The target, a spore coat protein U domain-containing protein from the Bacteroidota/Chlorobiota group: MKGLLLLIGLMTVSVEASAQTVSFTAGGGALNLSITTATTGSDPTDATDNSTELSWDSQGSATSKITVSTTCPGQSFGLYVELTVTSWGSGTSGTEQGEIQLTDGMLDTDLFRDIPTTSPGGQGSGTLTYRASATTSQGASVDEGDDVHTILLTIAAQ

The starting design, an 89-residue minibinder: SEEKRRRIQRRKERLARQIEEHLEVIIEILRRQKEENPNFADTGEQIFVIRKPGPGDEEENEELRKYFEELVREMERRFREAHEELARQ

Structure prediction before any mutation:
């Protein structure tokens, strides 16, 4: 009786020890992207930022992906994001999905896929590169509105 | 100057309303994702990306930038509280 209870306890602890993680290791929080200048007859120069870094670990749960969800009611300007892997474990750690456009109401859109269940391949880090764009008329607008994006990044089973 | 004051106040009010609406939406997305994925995890922090179109009065824009940073700090605090509450469920 007592030995059987100990085995059950060990099994439950073992199952509860693995949890996926994803976190910002640089940046996060507020970003200001300003489009301020247009050459006459041309679109304004895009604004970019690559100061945000992300780190993840699948912790053996399942083949995993990193997704993005966003909201920006009344979105006027283009916003784009790309995750570029900068460090990974040995072997193949996953598949970049390239630059994607962030649009209001976007849910669980793939940014990175095929994160392995085992270390070191399940561990990695990368840079988030944001890019904002506007047309010539938007860059010259006399209406002083702003786009506000709220972004959620997740790691989840694929 | 009174016109400028009213414009700054309208821009602040618009920004605060936008951020409040965003917080409500993103917390609901978080709740839904947690229900749908047993091994769900997220960053625990949000990236808020703002784009300001065209040039404004530099003093006005700096005041709005400071106000935005204040709103984002409060939003980050509230989001973390919601995150921790969901983690306990």
């Amino acid at each position: 009786m007592k030995g059987l209870l100990l085995l059950i306890g060990l099994m439950t602890v073992s199952v509860e020890a693995s949890a996926q993680t994803v976190s910002f290791t640089a940046g996060g929080g507020a970003l200001n992207l300003s489009i301020t200048t247009a050459t006459t007859g041309s679109d304004p120069t895009d604004a970019t930022d690559n100061s945000t870094e992300l780190s993840w670990d699948s912790q053996g749960s399942a083949t995993s992906k990193i997704t993005v969800s966003t909201t920006c009611p009344g979105q006027s300007f283009g916003l784009y994001v790309e995750l570029t892997v900068t460090s990974w474990g040995s072997g193949t750690s996953g598949t970049e999905q390239g630059e994607i456009q962030l649009t209001d109401g976007m849910l669980d859109t793939d940014l990175f896929r095929d994160i392995p269940t085992t270390s070191p391949g399940g561990q990695g880090s990368g840079t988030l590169t944001y890019r904002a764009s506007a047309t010539t008329s938007q860059g010259a607008s006399v209406d002083e509105g702003d786009d506000v994006h709220t972004i959620l990044l997740t790691i989840a089973a694929q | 100057s009174e016109e400028k004051r009213r414009r700054i106040q309208r821009r602040k009010e618009r920004l605060a309303r936008q951020i409040e609406e965003h917080l409500e939406v993103i917390i609901e997305i978080l709740r839904r994702q947690k229900e749908e994925n047993p091994n769900f995890a997220d960053t625990g922090e949000q990236i808020f990306v703002i784009r300001k179109p065209g040039p404004g009065d530099e003093e006005e824009n700096e005041e709005l930038r400071k106000y935005f940073e204040e709103l984002v700090r409060e939003m980050e605090r509230r989001f973390r509280e919601a995150h921790e509450e969901l983690a306990r469920q």

The site lies along the target's strands. The binder's first helix lays H22, V25 and I26 across target T71, T150 and L152, with R11 near target E144 and Q33 near target D108. A binder strand follows, then a second helix, whose F68 and V72 rest against target A30. All structures and effects on binding here are a model's estimates, not measurements.

## Step 1: H22N and I47F

Together, H22N and I47F are predicted to boost binding greatly, and become the running best. In the first helix, the compact N22 gives up histidine's contact with target P73 and H149 but keeps its hydrogen bonds to T150 and the V148 backbone. In the binder's strand, I47 only grazed the target, whereas F47 leans on T150 and forms backbone hydrogen bonds with G29 and L31. Better strand pairing may contribute, though neither mutation is tested alone.

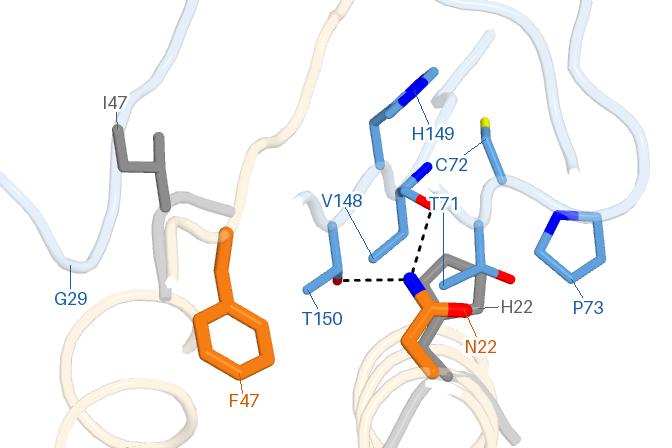
H22N and I47F near target G29, T71, V148 and T150, with old side chains gray, new ones orange and target residues blue. Throughout, dashed lines are the polar contacts of just the one model drawn; the discussion ignores those that don't recur across predictions.

## Step 2: V72Y and E76D

The second-helix pair V72Y and E76D leaves the score about level and is not kept. Y72 covers the same target residues as valine, G29 and A30, so its ring adds little. The shorter D76 loses glutamate's hydrogen bond to the G29 backbone, which appears dispensable.

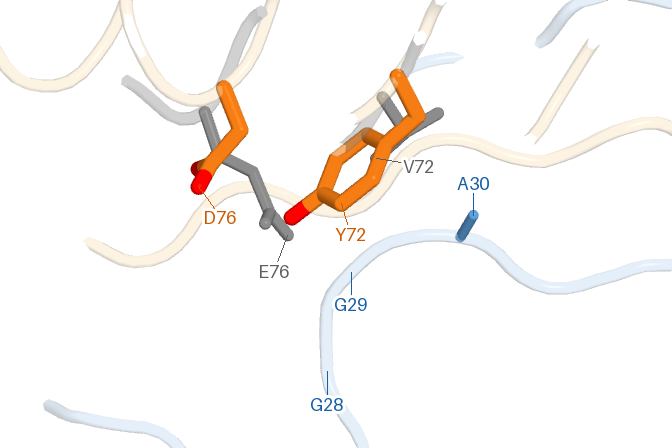
V72Y and E76D beside target G28, G29 and A30.

## Step 3: F48Y and G56A

With F48Y and G56A, the modelled interface neither improves nor deteriorates, so the running best stands. In the strand, Y48 stays among target L31, Y130 and I151, and its hydroxyl can hydrogen-bond to Y130, without evident benefit. Loop residue A56 merely brushes target E144.

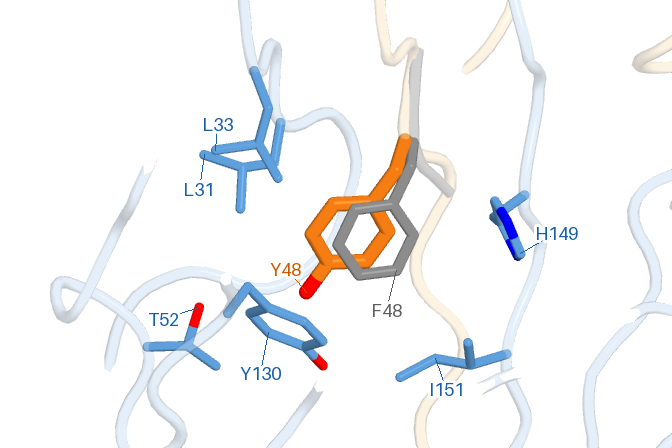
F48Y among target L31, Y130, H149 and I151.

## Step 4: N22D and F68M

N22D with F68M is expected to hurt badly and is discarded. D22 still hydrogen-bonds to target T150 but loses the V148 backbone, plausibly because aspartate lacks asparagine's amide donor. In the second helix, the flexible M68 lets go of target A30, where the phenyl ring sat. Either loss could matter.

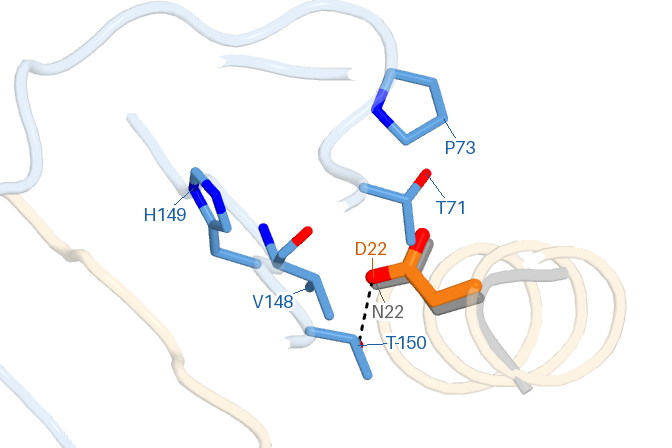
N22D beside target T71, V148 and T150.

## Step 5: Q33R and E76K

Predicted binding holds steady under Q33R and E76K, and neither is carried forward. R33 turns glutamine's hydrogen bond with target D108 into a salt bridge and keeps the bond to T154. K76 bonds to the backbone of target G28 instead of G29. Charges near solvent often gain little by pairing, which may apply here.

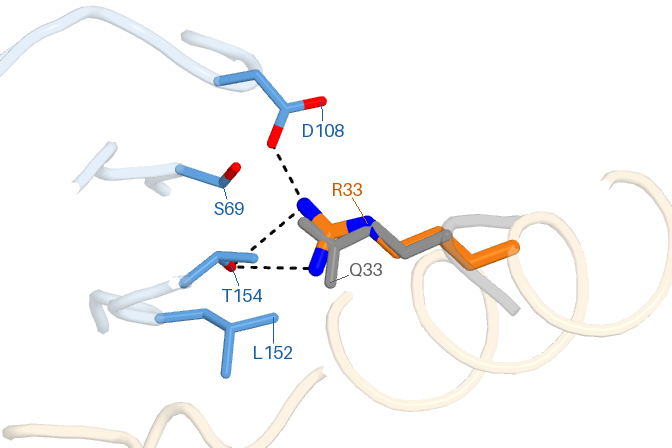
Q33R near target D108 and T154.

## Step 6: Q33H and F47L

Q33H and F47L give a design about as likely to bind, by the model, and the running best stays. H33 still hydrogen-bonds to target D108 and lies against T154. L47 loses phenylalanine's contact with T150 and its backbone bonds to G29 and L31. This hints that H22N mattered more in step 1, although the accompanying Q33H leaves that uncertain.

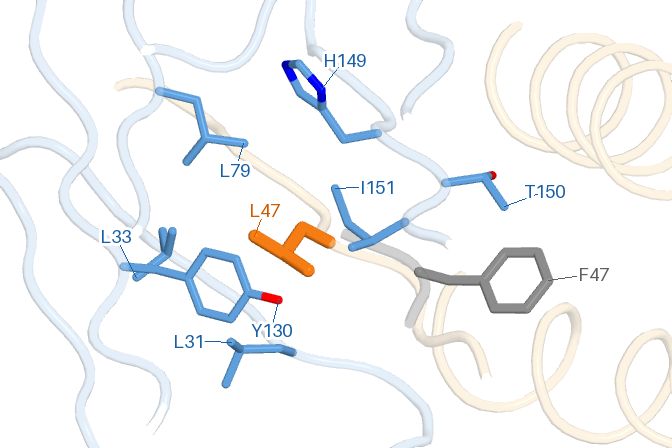
F47L near target L31, H149 and T150.

## Step 7: N22M and F68I

The modelled interface deteriorates sharply with N22M and F68I, which are dropped. M22 spreads over target P73, V148, H149 and T150, but its nonpolar side chain makes neither of asparagine's hydrogen bonds. I68 leaves target A30 and only skims D146. As in step 4, the two positions cannot be judged separately.

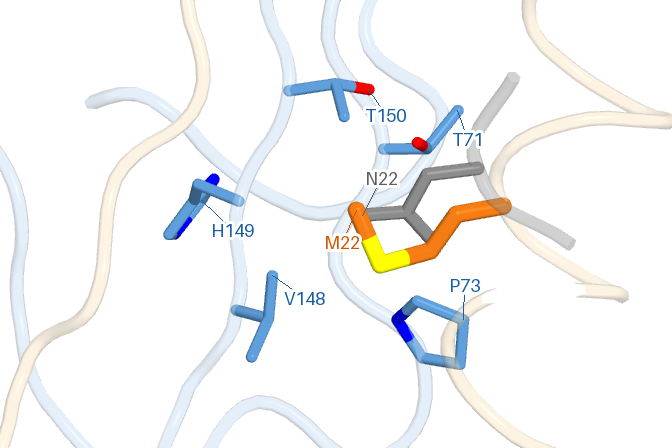
N22M against target P73, V148, H149 and T150.

## Step 8: G54V and F68Y

G54V with F68Y is far inferior by the score and is set aside. In the loop after the strand, V54 loses glycine's faint contact with target V142 and E144. Y68 comes away from target A30, hardly reaching N32 and V148. N22 is unchanged this time, so suspicion falls on position 68, where even an added hydroxyl may not fit, though valine could also strain the loop.

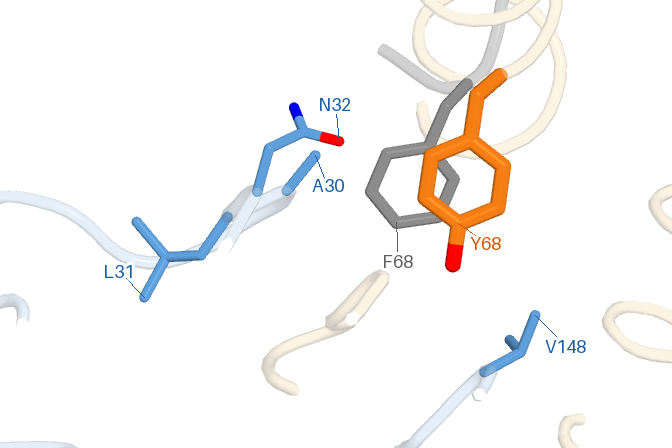
F68Y near target A30, N32 and V148.

## Step 9: I26W and L30Q

The first-helix mutations I26W and L30Q are predicted to diminish binding severely, so they go no further. Both original side chains lay against target L152. W26 keeps that contact, extends to S69, T70 and I151, and hydrogen-bonds to T150, but the polar Q30 loses hold of the target. Binder I29 also leaves target S69. A bulky ring may disturb the helix's seating, or L152 may need leucine's hydrophobic cover.

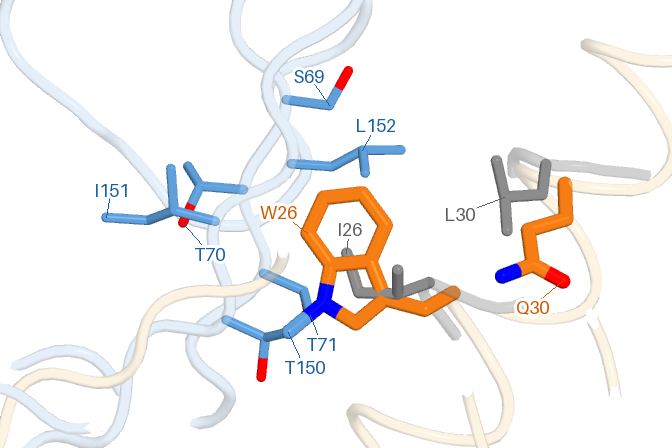
I26W and L30Q near target S69, T150 and L152.

## Step 10: F48L and G54Y

F48L and G54Y are expected neither to help nor to hurt, and the running best is retained. L48 keeps phenylalanine's contacts with target L31, Y130 and I151 and also reaches L33 and L79, so this hydrophobic pocket seems not to need a ring. Y54 is as peripheral as glycine was. Its tolerated bulk points further toward F68Y as the problem in step 8.

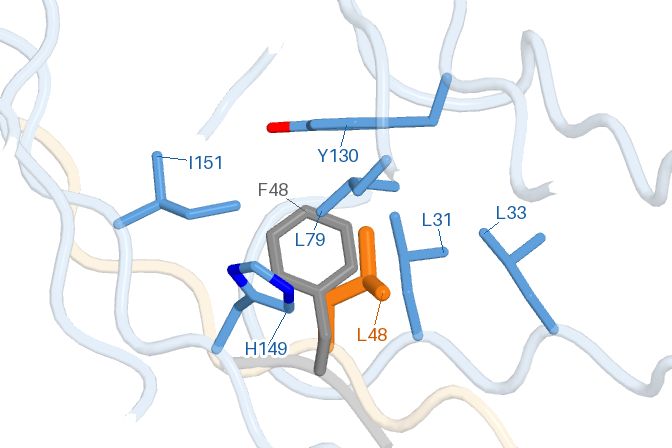
F48L among target L31, L33, L79, Y130 and I151.

## Step 11: R11I and E69F

The score hardly moves for R11I and E69F, and both are left behind. I11 forfeits arginine's salt bridges with target E144 and D146, while F69 settles against target A30, which glutamate only grazed. Either the salt bridges are worth little or the new contact offsets their loss.

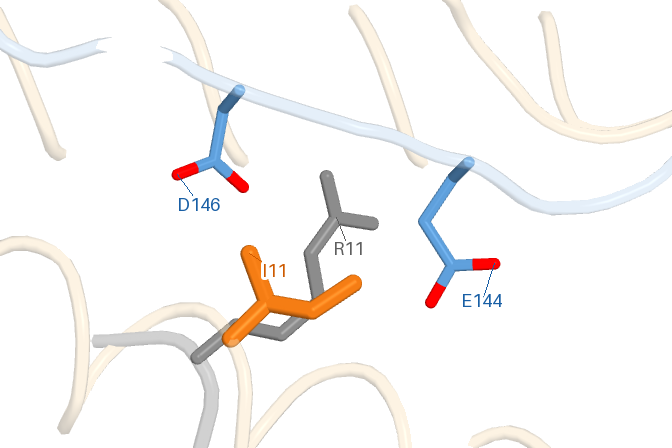
R11I beside target E144 and D146.

## Step 12: D42K and K52A

D42K with K52A makes no real difference to predicted binding and is not adopted. In the loop before the strand, K42 trades aspartate's contact with target T21 for a glancing one with Q20. At the strand's far end, A52 still touches target F77 but loses lysine's hydrogen bonds to the S141, D143 and G145 backbones. The contacts do not explain why this costs so little.

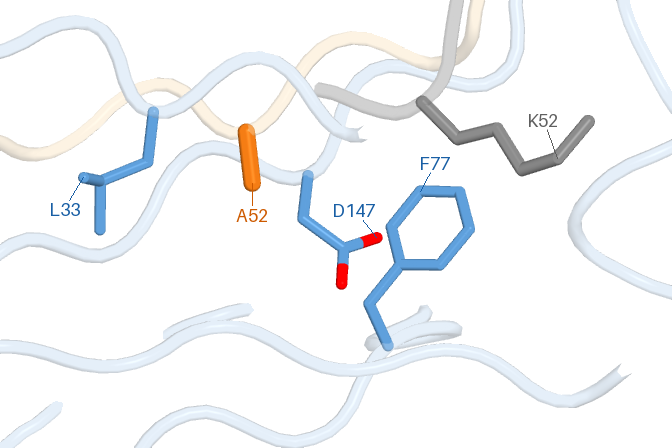
K52A near target F77 and D147, with the old binder superimposed on the new pose.

## Step 13: D42N and R51Y

The modelled interface improves with D42N and R51Y, making this the running best. N42 leaves target T21 and forms a backbone hydrogen bond with Q20. In the strand, Y51 replaces arginine's salt bridge to target D146 with a hydrogen bond and close packing, and its backbone pairs with L31 and L33 instead of L33 and I35.

The pose shifts, and the strand slides by about two residues. Binder G44 moves from target L153 to Q20 and I155, and binder I50 takes over the pocket that held F48. This new register may explain the gain, which cannot be assigned to either mutation alone.

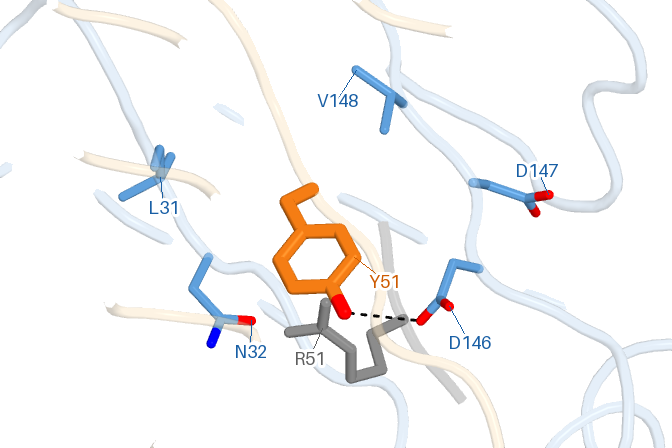
R51Y near target L31, N32 and D146, with the old binder superimposed on the new pose.

## Step 14: R32L and F68I

R32L and F68I make the design much less likely to bind, by the model, and are rejected. In the first helix, R32 had only a faint contact with target L107, and L32 has no lasting one. I68 again loses target A30, and binder N42 and T43 slip from target Q20 and A156. With so little lost at position 32, removing F68 is the likelier cause.

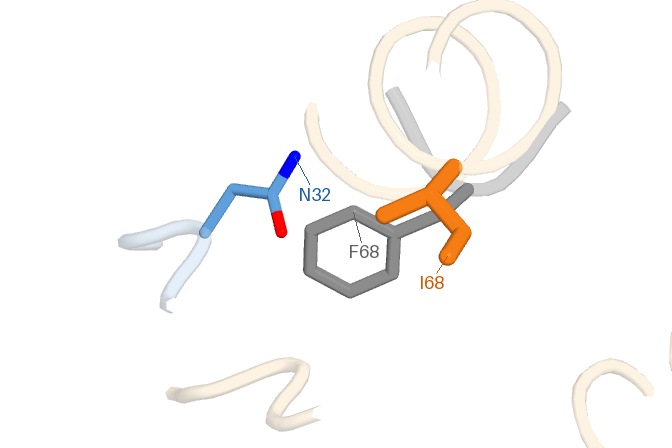
F68I near target N32, with the old binder superimposed on the new pose.

## Step 15: Q18I and G44K

Q18I with G44K is inferior by the score, leaving the running best in place. In the first helix, I18 keeps glutamine's contact with target V148 and adds P73. K44 lies across target V22, S23 and F24, but swaps glycine's backbone bonds with Q20 and I155 for one with L153. The pose shifts toward the earlier strand register, perhaps because the newer one has no room for lysine there.

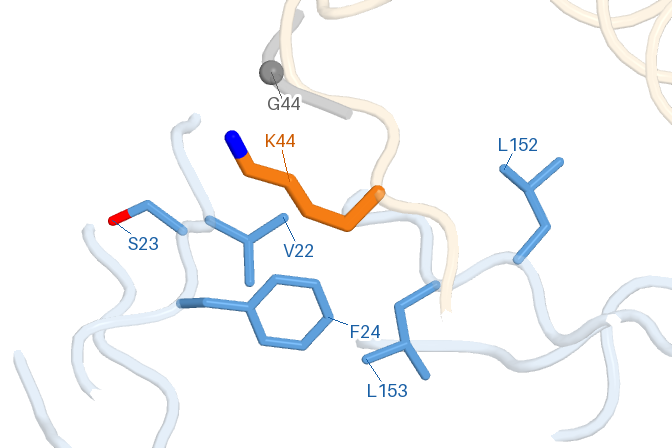
G44K near target V22, F24 and L153, with the old binder superimposed on the new pose.

## What the predictions favor

The best design overall carries H22N, I47F, D42N and R51Y. It is far superior to the start by the score, and its interface is predicted with confidence: SEEKRRRIQRRKERLARQIEENLEVIIEILRRQKEENPNFANTGEQFFVIYKPGPGDEEENEELRKYFEELVREMERRFREAHEELARQ

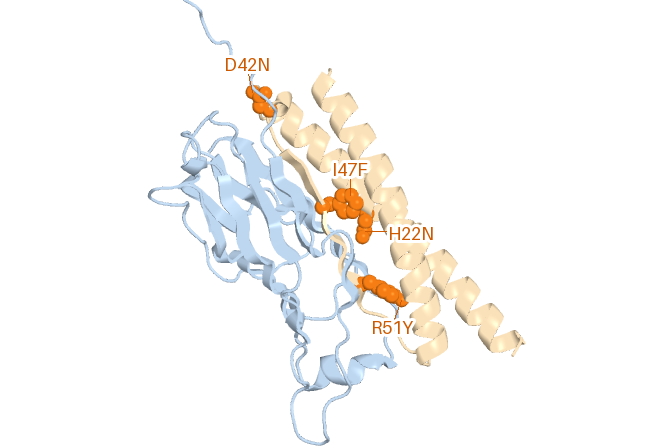
The final complex, with the target pale blue, the binder pale orange and the mutated side chains as orange spheres.

The predictions favor a binder strand that pairs with the target's backbone on both sides, along Q20 and G29 to L33 on one and D147 to I155 on the other. Glycine suits binder position 44, and a hydrophobic side chain, here I50, fills the pocket of target L31, L33, L79, Y130 and I151.

In the first helix, they favor a compact amide at position 22, hydrogen-bonded to target T150 and the V148 backbone, and aliphatic residues at 26 and 30 over target L152. In the second, they favor phenylalanine at 68 against target A30. Every design replacing it fares much worse, though always with another mutation present.

Positions 33 and 76 appear permissive, and added salt bridges or extra contacts do not reliably help. The changes to avoid are replacing F68, losing N22's hydrogen bonds, combining bulk at 26 with polarity at 30, and disturbing the strand's register.